# Changing a nanobody against an antibiotic biosynthesis monooxygenase

The target was an antibiotic biosynthesis monooxygenase from a Clostridiales bacterium, possibly one domain of the protein. The site spanned helices and strands, mixing hydrophobic and polar side chains.

Target sequence: MLVLNVYYKVKPGKREEFYEAVAQSGVAEASRQEAGNIKYDYFRATDDPDLLLLIEHWKDQEAFDFHIQQPHFKELGSIKEEYVTDTNIMKLEG

Starting nanobody: QVQLVESGGGLVQPGGSLRLSCVDSRSINDLDISNWYRQAPGKERELVAALLLFGSIRYADSVKGRFTISRDNAKNTVYLQMRDLKPEDTAVYYCNLENYDRPKNSPWGQGTQVTVSS

Predicted complex (target, then binder):
């Protein structure tokens, strides 16, 4: 199982606007419908108003490689360009 | 202003080797997906090799075992090491970068010509 903790640092004051854009795009629902997806959920940091965490679980590397080629993944990239100042990905063993 | 520059092509005999290089004017990092494509005259551009996230690598069946993709982040360079070259490998070779964080519509470069001829 591939486990990713993706930390998005968002422009000051823009975290809710960013999440709303992501929610309206449908990217989370499309990602959850992929056969190889186990988990795809967003979380707000309680002590950092500019930090949004995405937790992704994929069956294997092949499932993740398929995901990053999808139109909804690329659409998320366009949204991130407007709102996200930094991304840190922690790959965990699972 | 994104600019990809391919180099290292040339004329070689069958069985020969070449190493192609792709330099990006931007920094290359671990969130980049690095691709090599090729296009022969009258054919569609086809994927040859991809260096995906987390060290995953994909090759076209026609080049498996002969071609090796690699990357040097300190030099902002992606390589395609080609061995045991065949006439059917004759094409213009292009590199392309995508990024996990943002879509990149990197314009295609001019490519580098590889010609395998006896």
């Amino acid at each position: 199982m591939l486990v990713l903790n993706v930390y998005y640092k968002v422009k000051p004051g823009k975290r809710e606007e960013f999440y709303e854009a992501v929610a309206q795009s449908g990217v989370a629902e499309a990602s959850r419908q992929e056969a190889g997806n186990i988990k795809y959920d967003y979380f707000r940091a309680t002590d950092d108003p500019d930090l949004l965490l995405l937790i992704e679980h994929w069956k294997d590397q092949e499932a993740f490689d398929f995901h990053i080629q999808q139109p909804h993944f690329k659409e998320l990239g366009s949204i991130k360009e407007e709102y996200v100042t930094d991304t840190n990905i922690m790959k965990l063993e699972g | 202003q994104v600019q990809l520059v391919e180099s290292g092509g040339g004329l070689v005999q069958p069985g020969g080797s070449l190493r192609l290089s792709c330099v990006d004017s931007r920094s290359i990092n671990d969130l980049d997906i690095s691709n090599w494509y090729r296009q022969a005259p009258g054919k569609e551009r086809e994927l040859v090799a991809a260096l995906l996230l987390f060290g995953s690598i994909r090759y076209a069946d026609s080049v498996k075992g002969r071609f090796t993709i690699s990357r040097d982040n300190a030099k902002n360079t992606v390589y395609l090491q080609m061995r045991d070259l065949k006439p059917e490998d004759t094409a213009v070779y292009y590199c392309n970068l995508e990024n996990y964080d943002r879509p990149k519509n990197s314009p295609w470069g001019q490519g580098t010509q590889v010609t395998v001829s006896s």

All structures and binding outcomes here came from computation, not experiment. Numbering runs sequentially along each chain, not by an antibody scheme. Each step changed the parent, the best nanobody so far, whose binding loops are CDR1, CDR2 and CDR3. The starting design had no reliable binding pose.

## Step 1: Positions 32, 52 and 101

Changing aspartate 32 to leucine, leucine 52 to phenylalanine and aspartate 101 to asparagine gave a design predicted to bind far better, which became the parent. Leu32 (CDR1) rested against target Ile68 and Phe73, and Phe52 (CDR2) against Asp65, Ile68 and Gln69. Asn101 (CDR3) hydrogen-bonded to the target's Thr87 backbone. Losing two negative charges may have suited this partly hydrophobic surface, but no change could be credited alone.

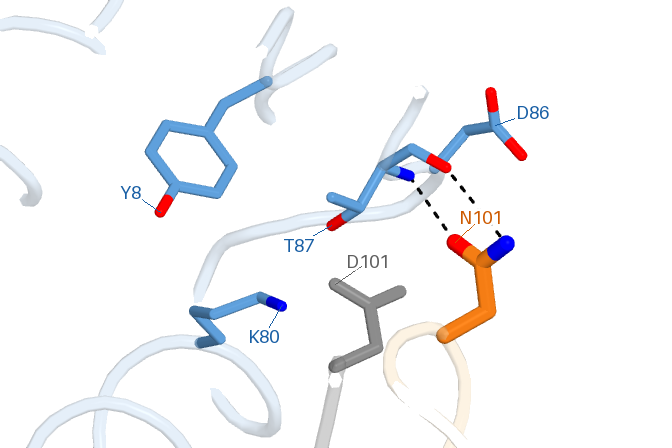
Aspartate 101 to asparagine near Tyr8, Lys80, Asp86 and Thr87, with the old side chain gray, the new orange and target residues blue. Dashes in these pictures mark polar contacts in a single prediction; the text follows the consensus of the predictions, so the two can differ.

## Step 2: Position 53

With leucine 53 to isoleucine in CDR2, the design was predicted to bind worse. The side chain traded target Ile89 for Phe64, while binder Phe54 lost Leu2 and Asn101 lost its hydrogen bond. Branching nearer the backbone may have nudged these neighbors out of place in this parent.

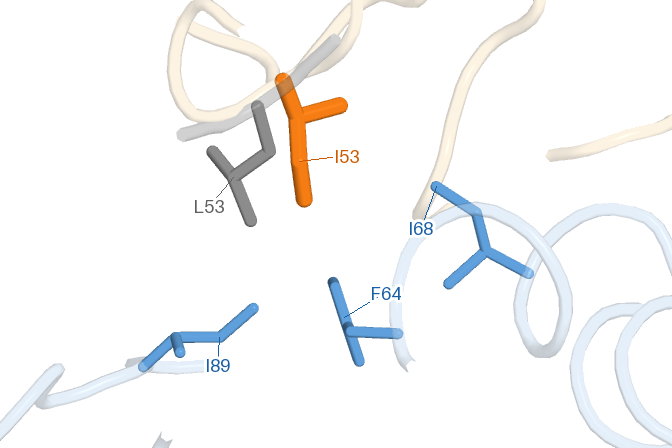
Leucine 53 to isoleucine, with target Phe64, Ile68 and Ile89.

## Step 3: Positions 54, 56 and 100

Phenylalanine 54 to leucine, serine 56 to histidine and tyrosine 100 to phenylalanine made predicted binding far worse, leaving no reliable pose. In the parent, Phe54 nestled among target Leu2, Leu4, Gln61, Phe64 and Lys91, and Ser56 hydrogen-bonded to Gln61 and Asp65. Tyr100 lay against Thr87 and Ile89, its backbone bonded to Lys80. Any of these could have suffered.

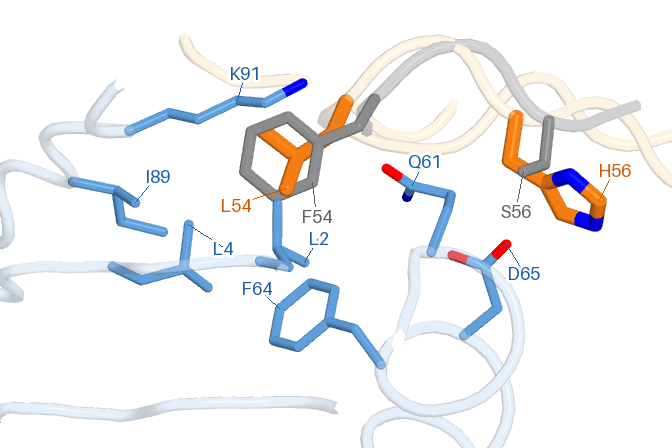
Phenylalanine 54 to leucine and serine 56 to histidine, with target Leu2, Leu4, Gln61, Phe64 and Asp65.

## Step 4: Position 54

Phenylalanine 54 to tyrosine alone was predicted to bind far worse. One added hydroxyl left the pose unresolved, suggesting that the largely hydrophobic pocket around target Leu2, Leu4 and Phe64 lacked room or a partner for it.

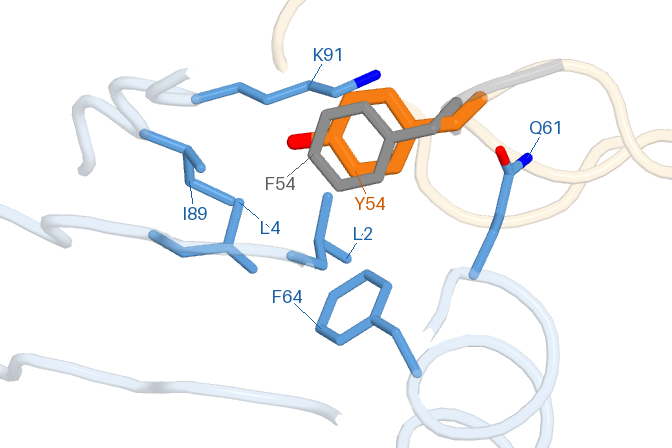
Phenylalanine 54 to tyrosine, with target Leu2, Leu4, Phe64 and Lys91.

## Step 5: Positions 52, 56, 100 and 104

Next came phenylalanine 52 to histidine, serine 56 to alanine, tyrosine 100 to histidine and lysine 104 to glutamine. Predicted binding was far worse, without a dependable pose. Alanine could not make Ser56's side-chain hydrogen bonds, and the histidines offered smaller, more polar rings, either of which might have contributed. Lys104 had leaned on target Glu81.

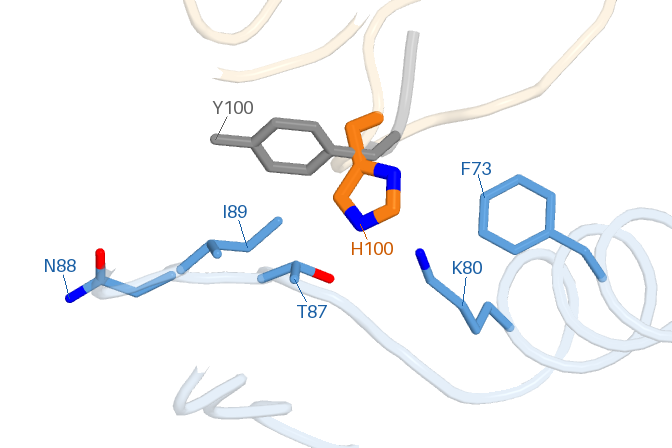
Tyrosine 100 to histidine, with target Phe73, Lys80, Thr87 and Ile89.

## Step 6: Positions 32, 33, 54 and 100

A variant with leucine 32 to isoleucine, isoleucine 33 to valine, phenylalanine 54 to tyrosine and tyrosine 100 to tryptophan was predicted to bind far worse. No clear pose emerged. Both CDR1 residues had touched target Ile68, but Tyr54 had already been damaging alone, so the other changes could not be judged.

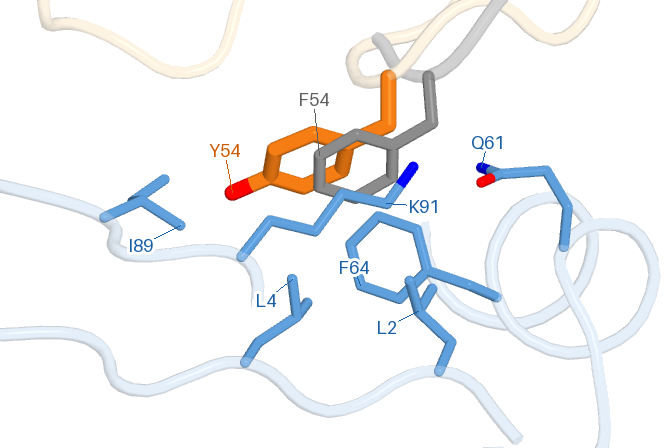
Phenylalanine 54 to tyrosine beside target Leu2, Leu4, Gln61 and Phe64.

## Step 7: Positions 100, 101 and 105

Tyrosine 100 to glycine, asparagine 101 to leucine and asparagine 105 to valine led to worse predicted binding. The pose moved: Gly100 and Leu101 only grazed the target, Val105 made no lasting contact, and Lys104 left target Glu81. Removing both the ring and the amide probably loosened CDR3's hold on the strand at Thr87 and Ile89.

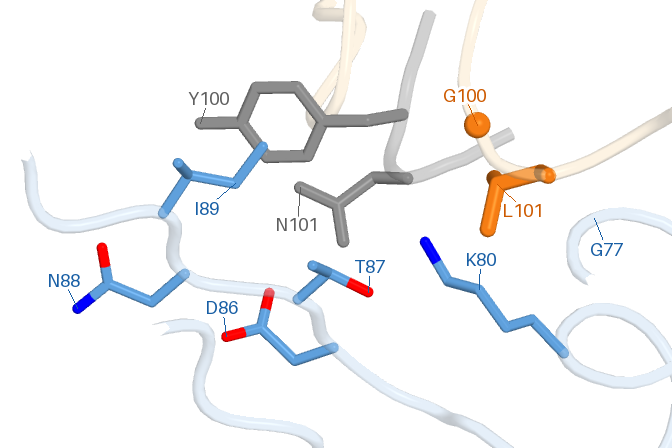
Tyrosine 100 to glycine and asparagine 101 to leucine, with target Gly77, Lys80, Thr87 and Ile89.

## Step 8: Position 54

On its own, phenylalanine 54 to leucine was predicted to bind far worse. Leucine kept target Leu2, Gln61 and Phe64, and the backbone hydrogen bond to Gln61, but missed Leu4 and Lys91. Together with step 4, this suggested a pocket closely fitted to phenylalanine, where being hydrophobic was not enough.

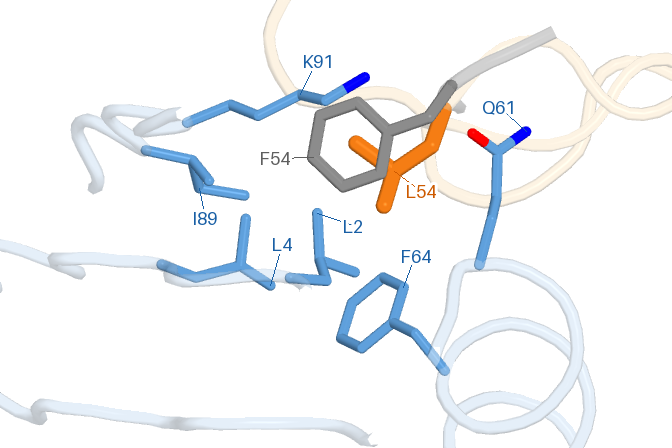
Phenylalanine 54 to leucine, with target Leu2, Leu4, Phe64 and Lys91.

## Step 9: Positions 56, 58, 101 and 104

Predicted binding was far worse after serine 56 to tyrosine, arginine 58 to lysine, asparagine 101 to phenylalanine and lysine 104 to arginine. No pose could be trusted. Bulky rings replacing two small hydrogen-bonding residues seemed likelier causes than the charge-preserving swaps, especially as Arg58 had only brushed target Gln69.

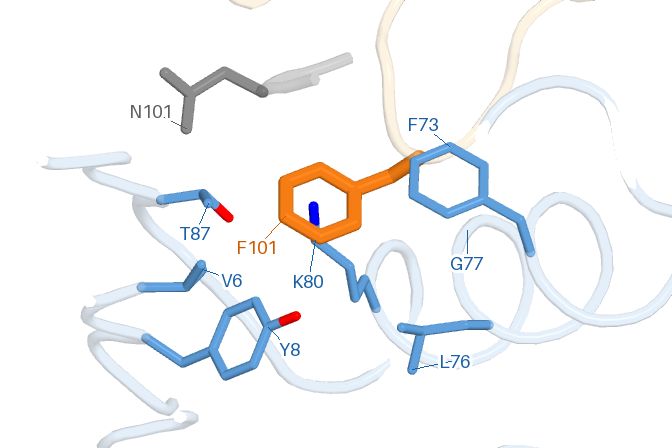
Asparagine 101 to phenylalanine, overlaid on the parent's pose, with target Tyr8, Phe73, Lys80 and Thr87.

## Step 10: Position 99

Asparagine 99 to histidine in CDR3 was predicted to bind better and was carried forward. Neither residue steadily touched the target, and binder Phe52 lost its contact with Ile68, so the contacts did not explain the gain.

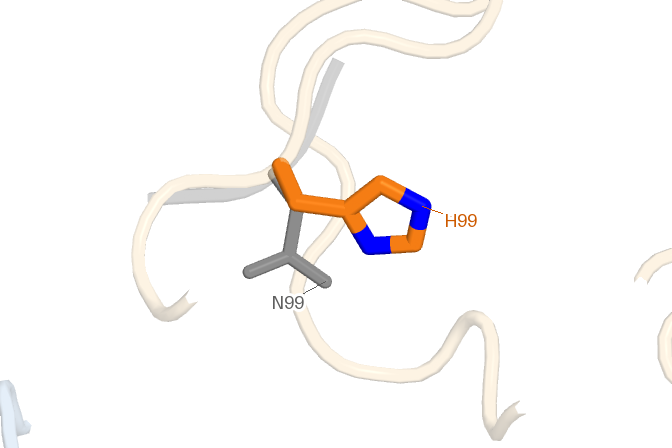
Asparagine 99 to histidine, with no target residue near enough to draw.

## Step 11: Positions 29, 32, 57 and 99

Combining asparagine 29 to serine, leucine 32 to aspartate, isoleucine 57 to threonine and histidine 99 to asparagine gave far worse predicted binding. Of these, only Leu32 had held the target, and a charged aspartate was probably ill suited to Ile68 and Phe73. The nanobody shifted, gaining some contacts but losing both hydrogen bonds to target Gln61.

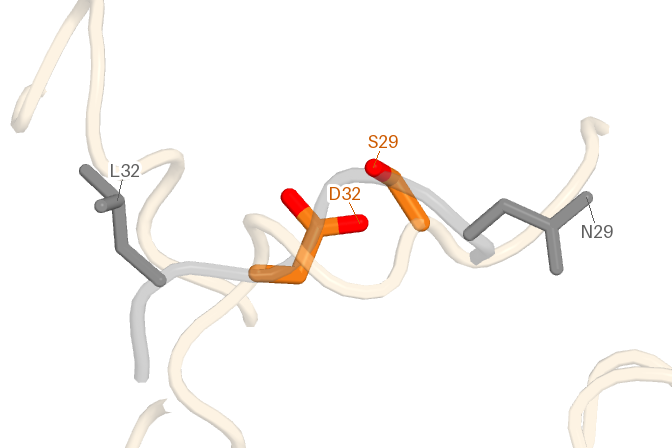
Leucine 32 to aspartate and asparagine 29 to serine, with the parent overlaid on the new pose and no target residue close enough to draw.

## Step 12: Positions 33, 53, 56 and 100

The design carrying isoleucine 33 to valine, leucine 53 to alanine, serine 56 to lysine and tyrosine 100 to glutamine was predicted to bind far worse. It had no convincing pose. Three side chains shrank, possibly thinning the packing on target Ile68 and Ile89, while a long lysine replaced the compact serine beside Asp65.

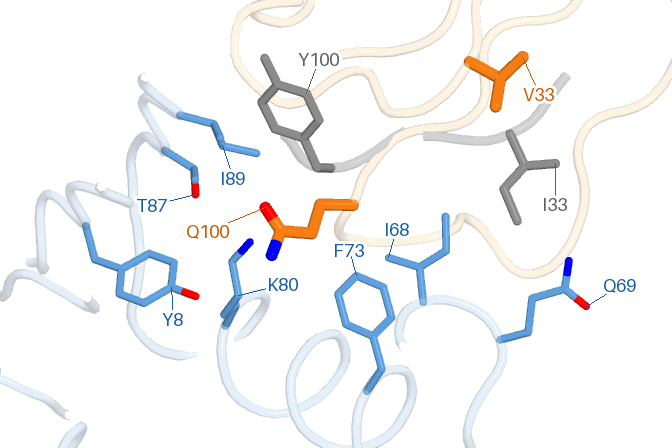
Tyrosine 100 to glutamine and isoleucine 33 to valine, with target Ile68, Phe73, Thr87 and Ile89.

## Step 13: Positions 29, 32 and 57

Asparagine 29 to serine, leucine 32 to aspartate and isoleucine 57 to threonine were predicted to make binding far worse, even with His99 retained. Again the pose shifted, Asp32 made no steady contact, and the bonds to target Gln61 disappeared. Losing Leu32 remained the likeliest cause, though it was not isolated.

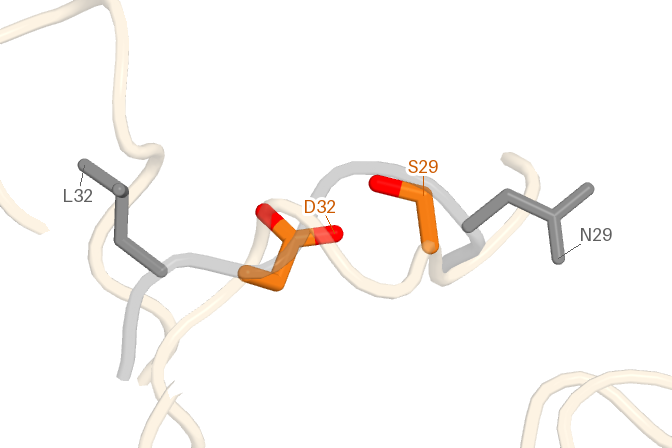
Leucine 32 to aspartate and asparagine 29 to serine, showing the parent laid onto the new pose, with no target residue within drawing range.

## Step 14: Positions 34, 53, 57 and 104

Serine 34 to alanine, leucine 53 to isoleucine, isoleucine 57 to threonine and lysine 104 to leucine produced a new parent, predicted to bind better. Lys104 had merely skimmed target Glu81, whereas Leu104 lay against Lys74 and Gly77 and hydrogen-bonded to Glu81 through its backbone. Glycine's lack of a side chain plausibly left room for leucine against the helix.

Ile53 met target Phe64, Ala34 and Thr57 made no steady contacts, and Ser56 lost its bond to Gln61. Ile53 had been unfavorable alone in step 2, so its effect either depended on context or was outweighed here.

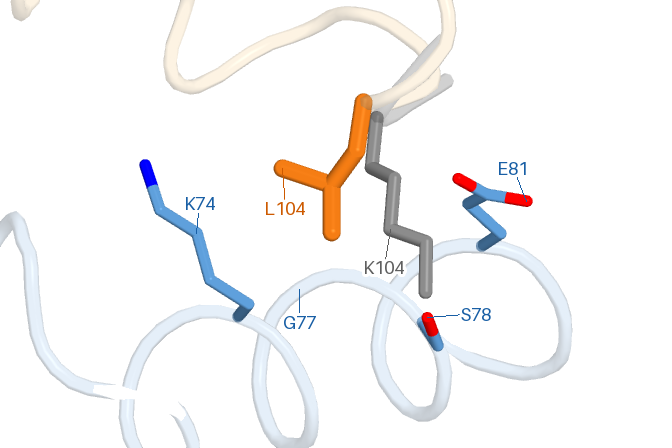
Lysine 104 to leucine, with target Lys74, Gly77, Ser78 and Glu81.

## Step 15: Positions 33, 53 and 56

After isoleucine 33 to leucine, isoleucine 53 to valine and serine 56 to glutamate, the nanobody was predicted to bind far worse. Its pose became uncertain. Glutamate may have repelled target Asp65, the serine's former partner, although altered packing on Ile68 and Phe64 could also have mattered.

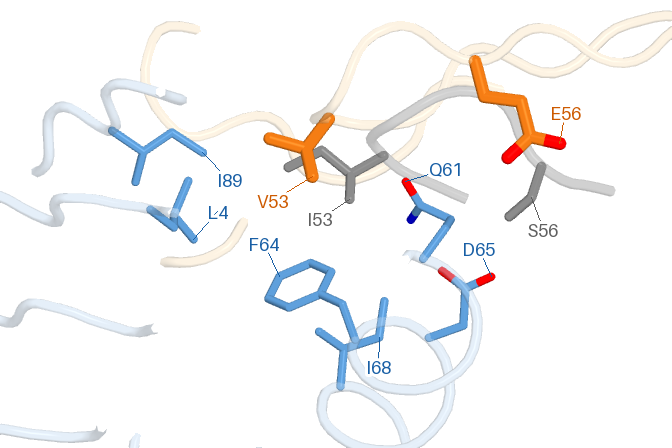
Isoleucine 53 to valine and serine 56 to glutamate, with target Gln61, Phe64, Asp65 and Ile68.

## Step 16: Positions 32, 54 and 55

Leucine 32 to aspartate, phenylalanine 54 to leucine and glycine 55 to isoleucine left predicted binding far worse, with no settled pose. Leu54 had been costly alone, and Asp32 removed a hydrophobic partner for target Ile68 and Phe73. That obscured any effect of adding bulk at 55, beside Gln61.

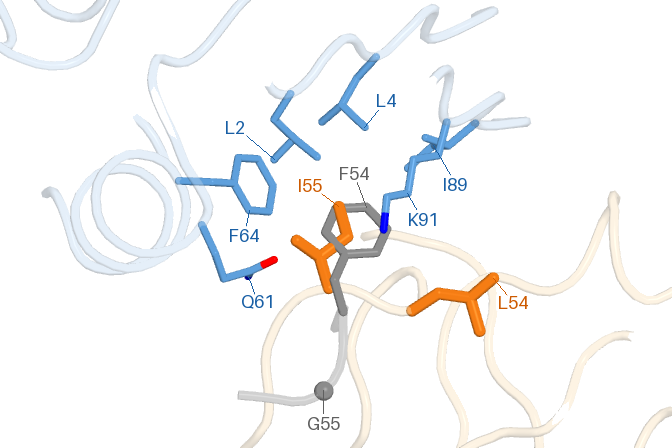
Phenylalanine 54 to leucine and glycine 55 to isoleucine, with target Leu2, Leu4, Gln61 and Phe64.

## Step 17: Positions 52, 56, 98 and 104

With phenylalanine 52 to glutamine, serine 56 to glycine, glutamate 98 to lysine and leucine 104 to tyrosine, predicted binding fell far below the parent's. Positions 52, 56 and 104 lost their contacts. Glu98 had formed a salt bridge with target Lys74, which Lys98 would probably repel. The pose moved, bringing binder Asn29 and Asp30 onto the strand at Thr87 to Ile89.

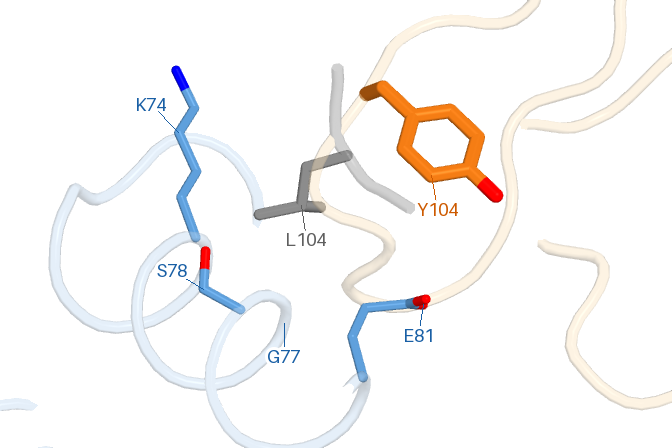
Leucine 104 to tyrosine, with target Lys74, Gly77, Ser78 and Glu81.

## Step 18: Positions 54, 98 and 100

Phenylalanine 54 to histidine, glutamate 98 to tyrosine and tyrosine 100 to aspartate were together predicted to bind far worse. No credible pose remained. The changes made the pocket-filling ring polar, removed the charge paired with target Lys74, and replaced the ring on Ile89 with an acid, each a plausible cost.

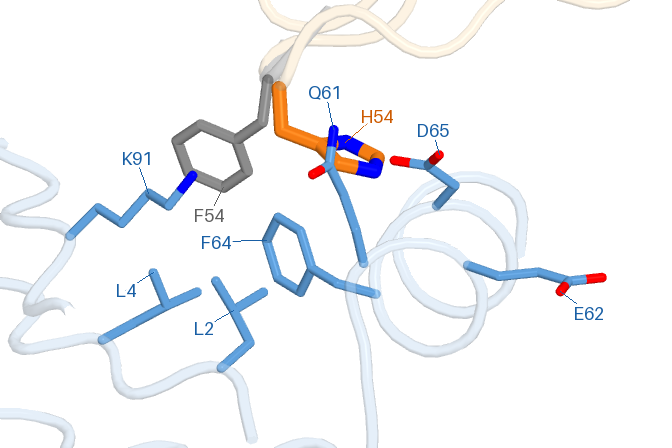
Phenylalanine 54 to histidine, overlaid on the parent's pose, with target Leu2, Leu4, Gln61 and Phe64.

## What the predictions favored

The best design came from step 14 and also carried the changes from steps 1 and 10. It had a confidently modelled interface and was predicted to bind far better than the start.

Final nanobody: QVQLVESGGGLVQPGGSLRLSCVDSRSINDLLIANWYRQAPGKERELVAALFIFGSTRYADSVKGRFTISRDNAKNTVYLQMRDLKPEDTAVYYCNLEHYNRPLNSPWGQGTQVTVSS

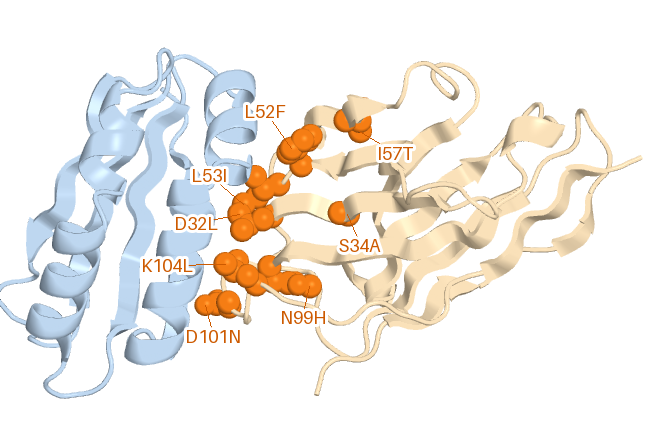
The final complex, with the target pale blue, the binder pale orange and side chains differing from the start as orange spheres.

The clearest preference was for phenylalanine at binder position 54, filling the pocket at target Leu2, Leu4 and Phe64. The predictions also favored hydrophobic Leu32 and Ile33 over Ile68, Phe52 against Asp65 and Gln69, and a small hydrogen-bonding serine at 56 facing Asp65. In CDR3 they favored Glu98 opposite Lys74, Tyr100 on Thr87 and Ile89, Asn101 bonding to Asp86 and Thr87, and Leu104 beside Gly77. His99 helped for unexplained reasons.

They argued most directly against tyrosine or leucine at 54. On weaker evidence, from combined changes, they also disfavored aspartate at 32, bulk or charge at 56, positive charge at 98, and replacing Tyr100 or Asn101.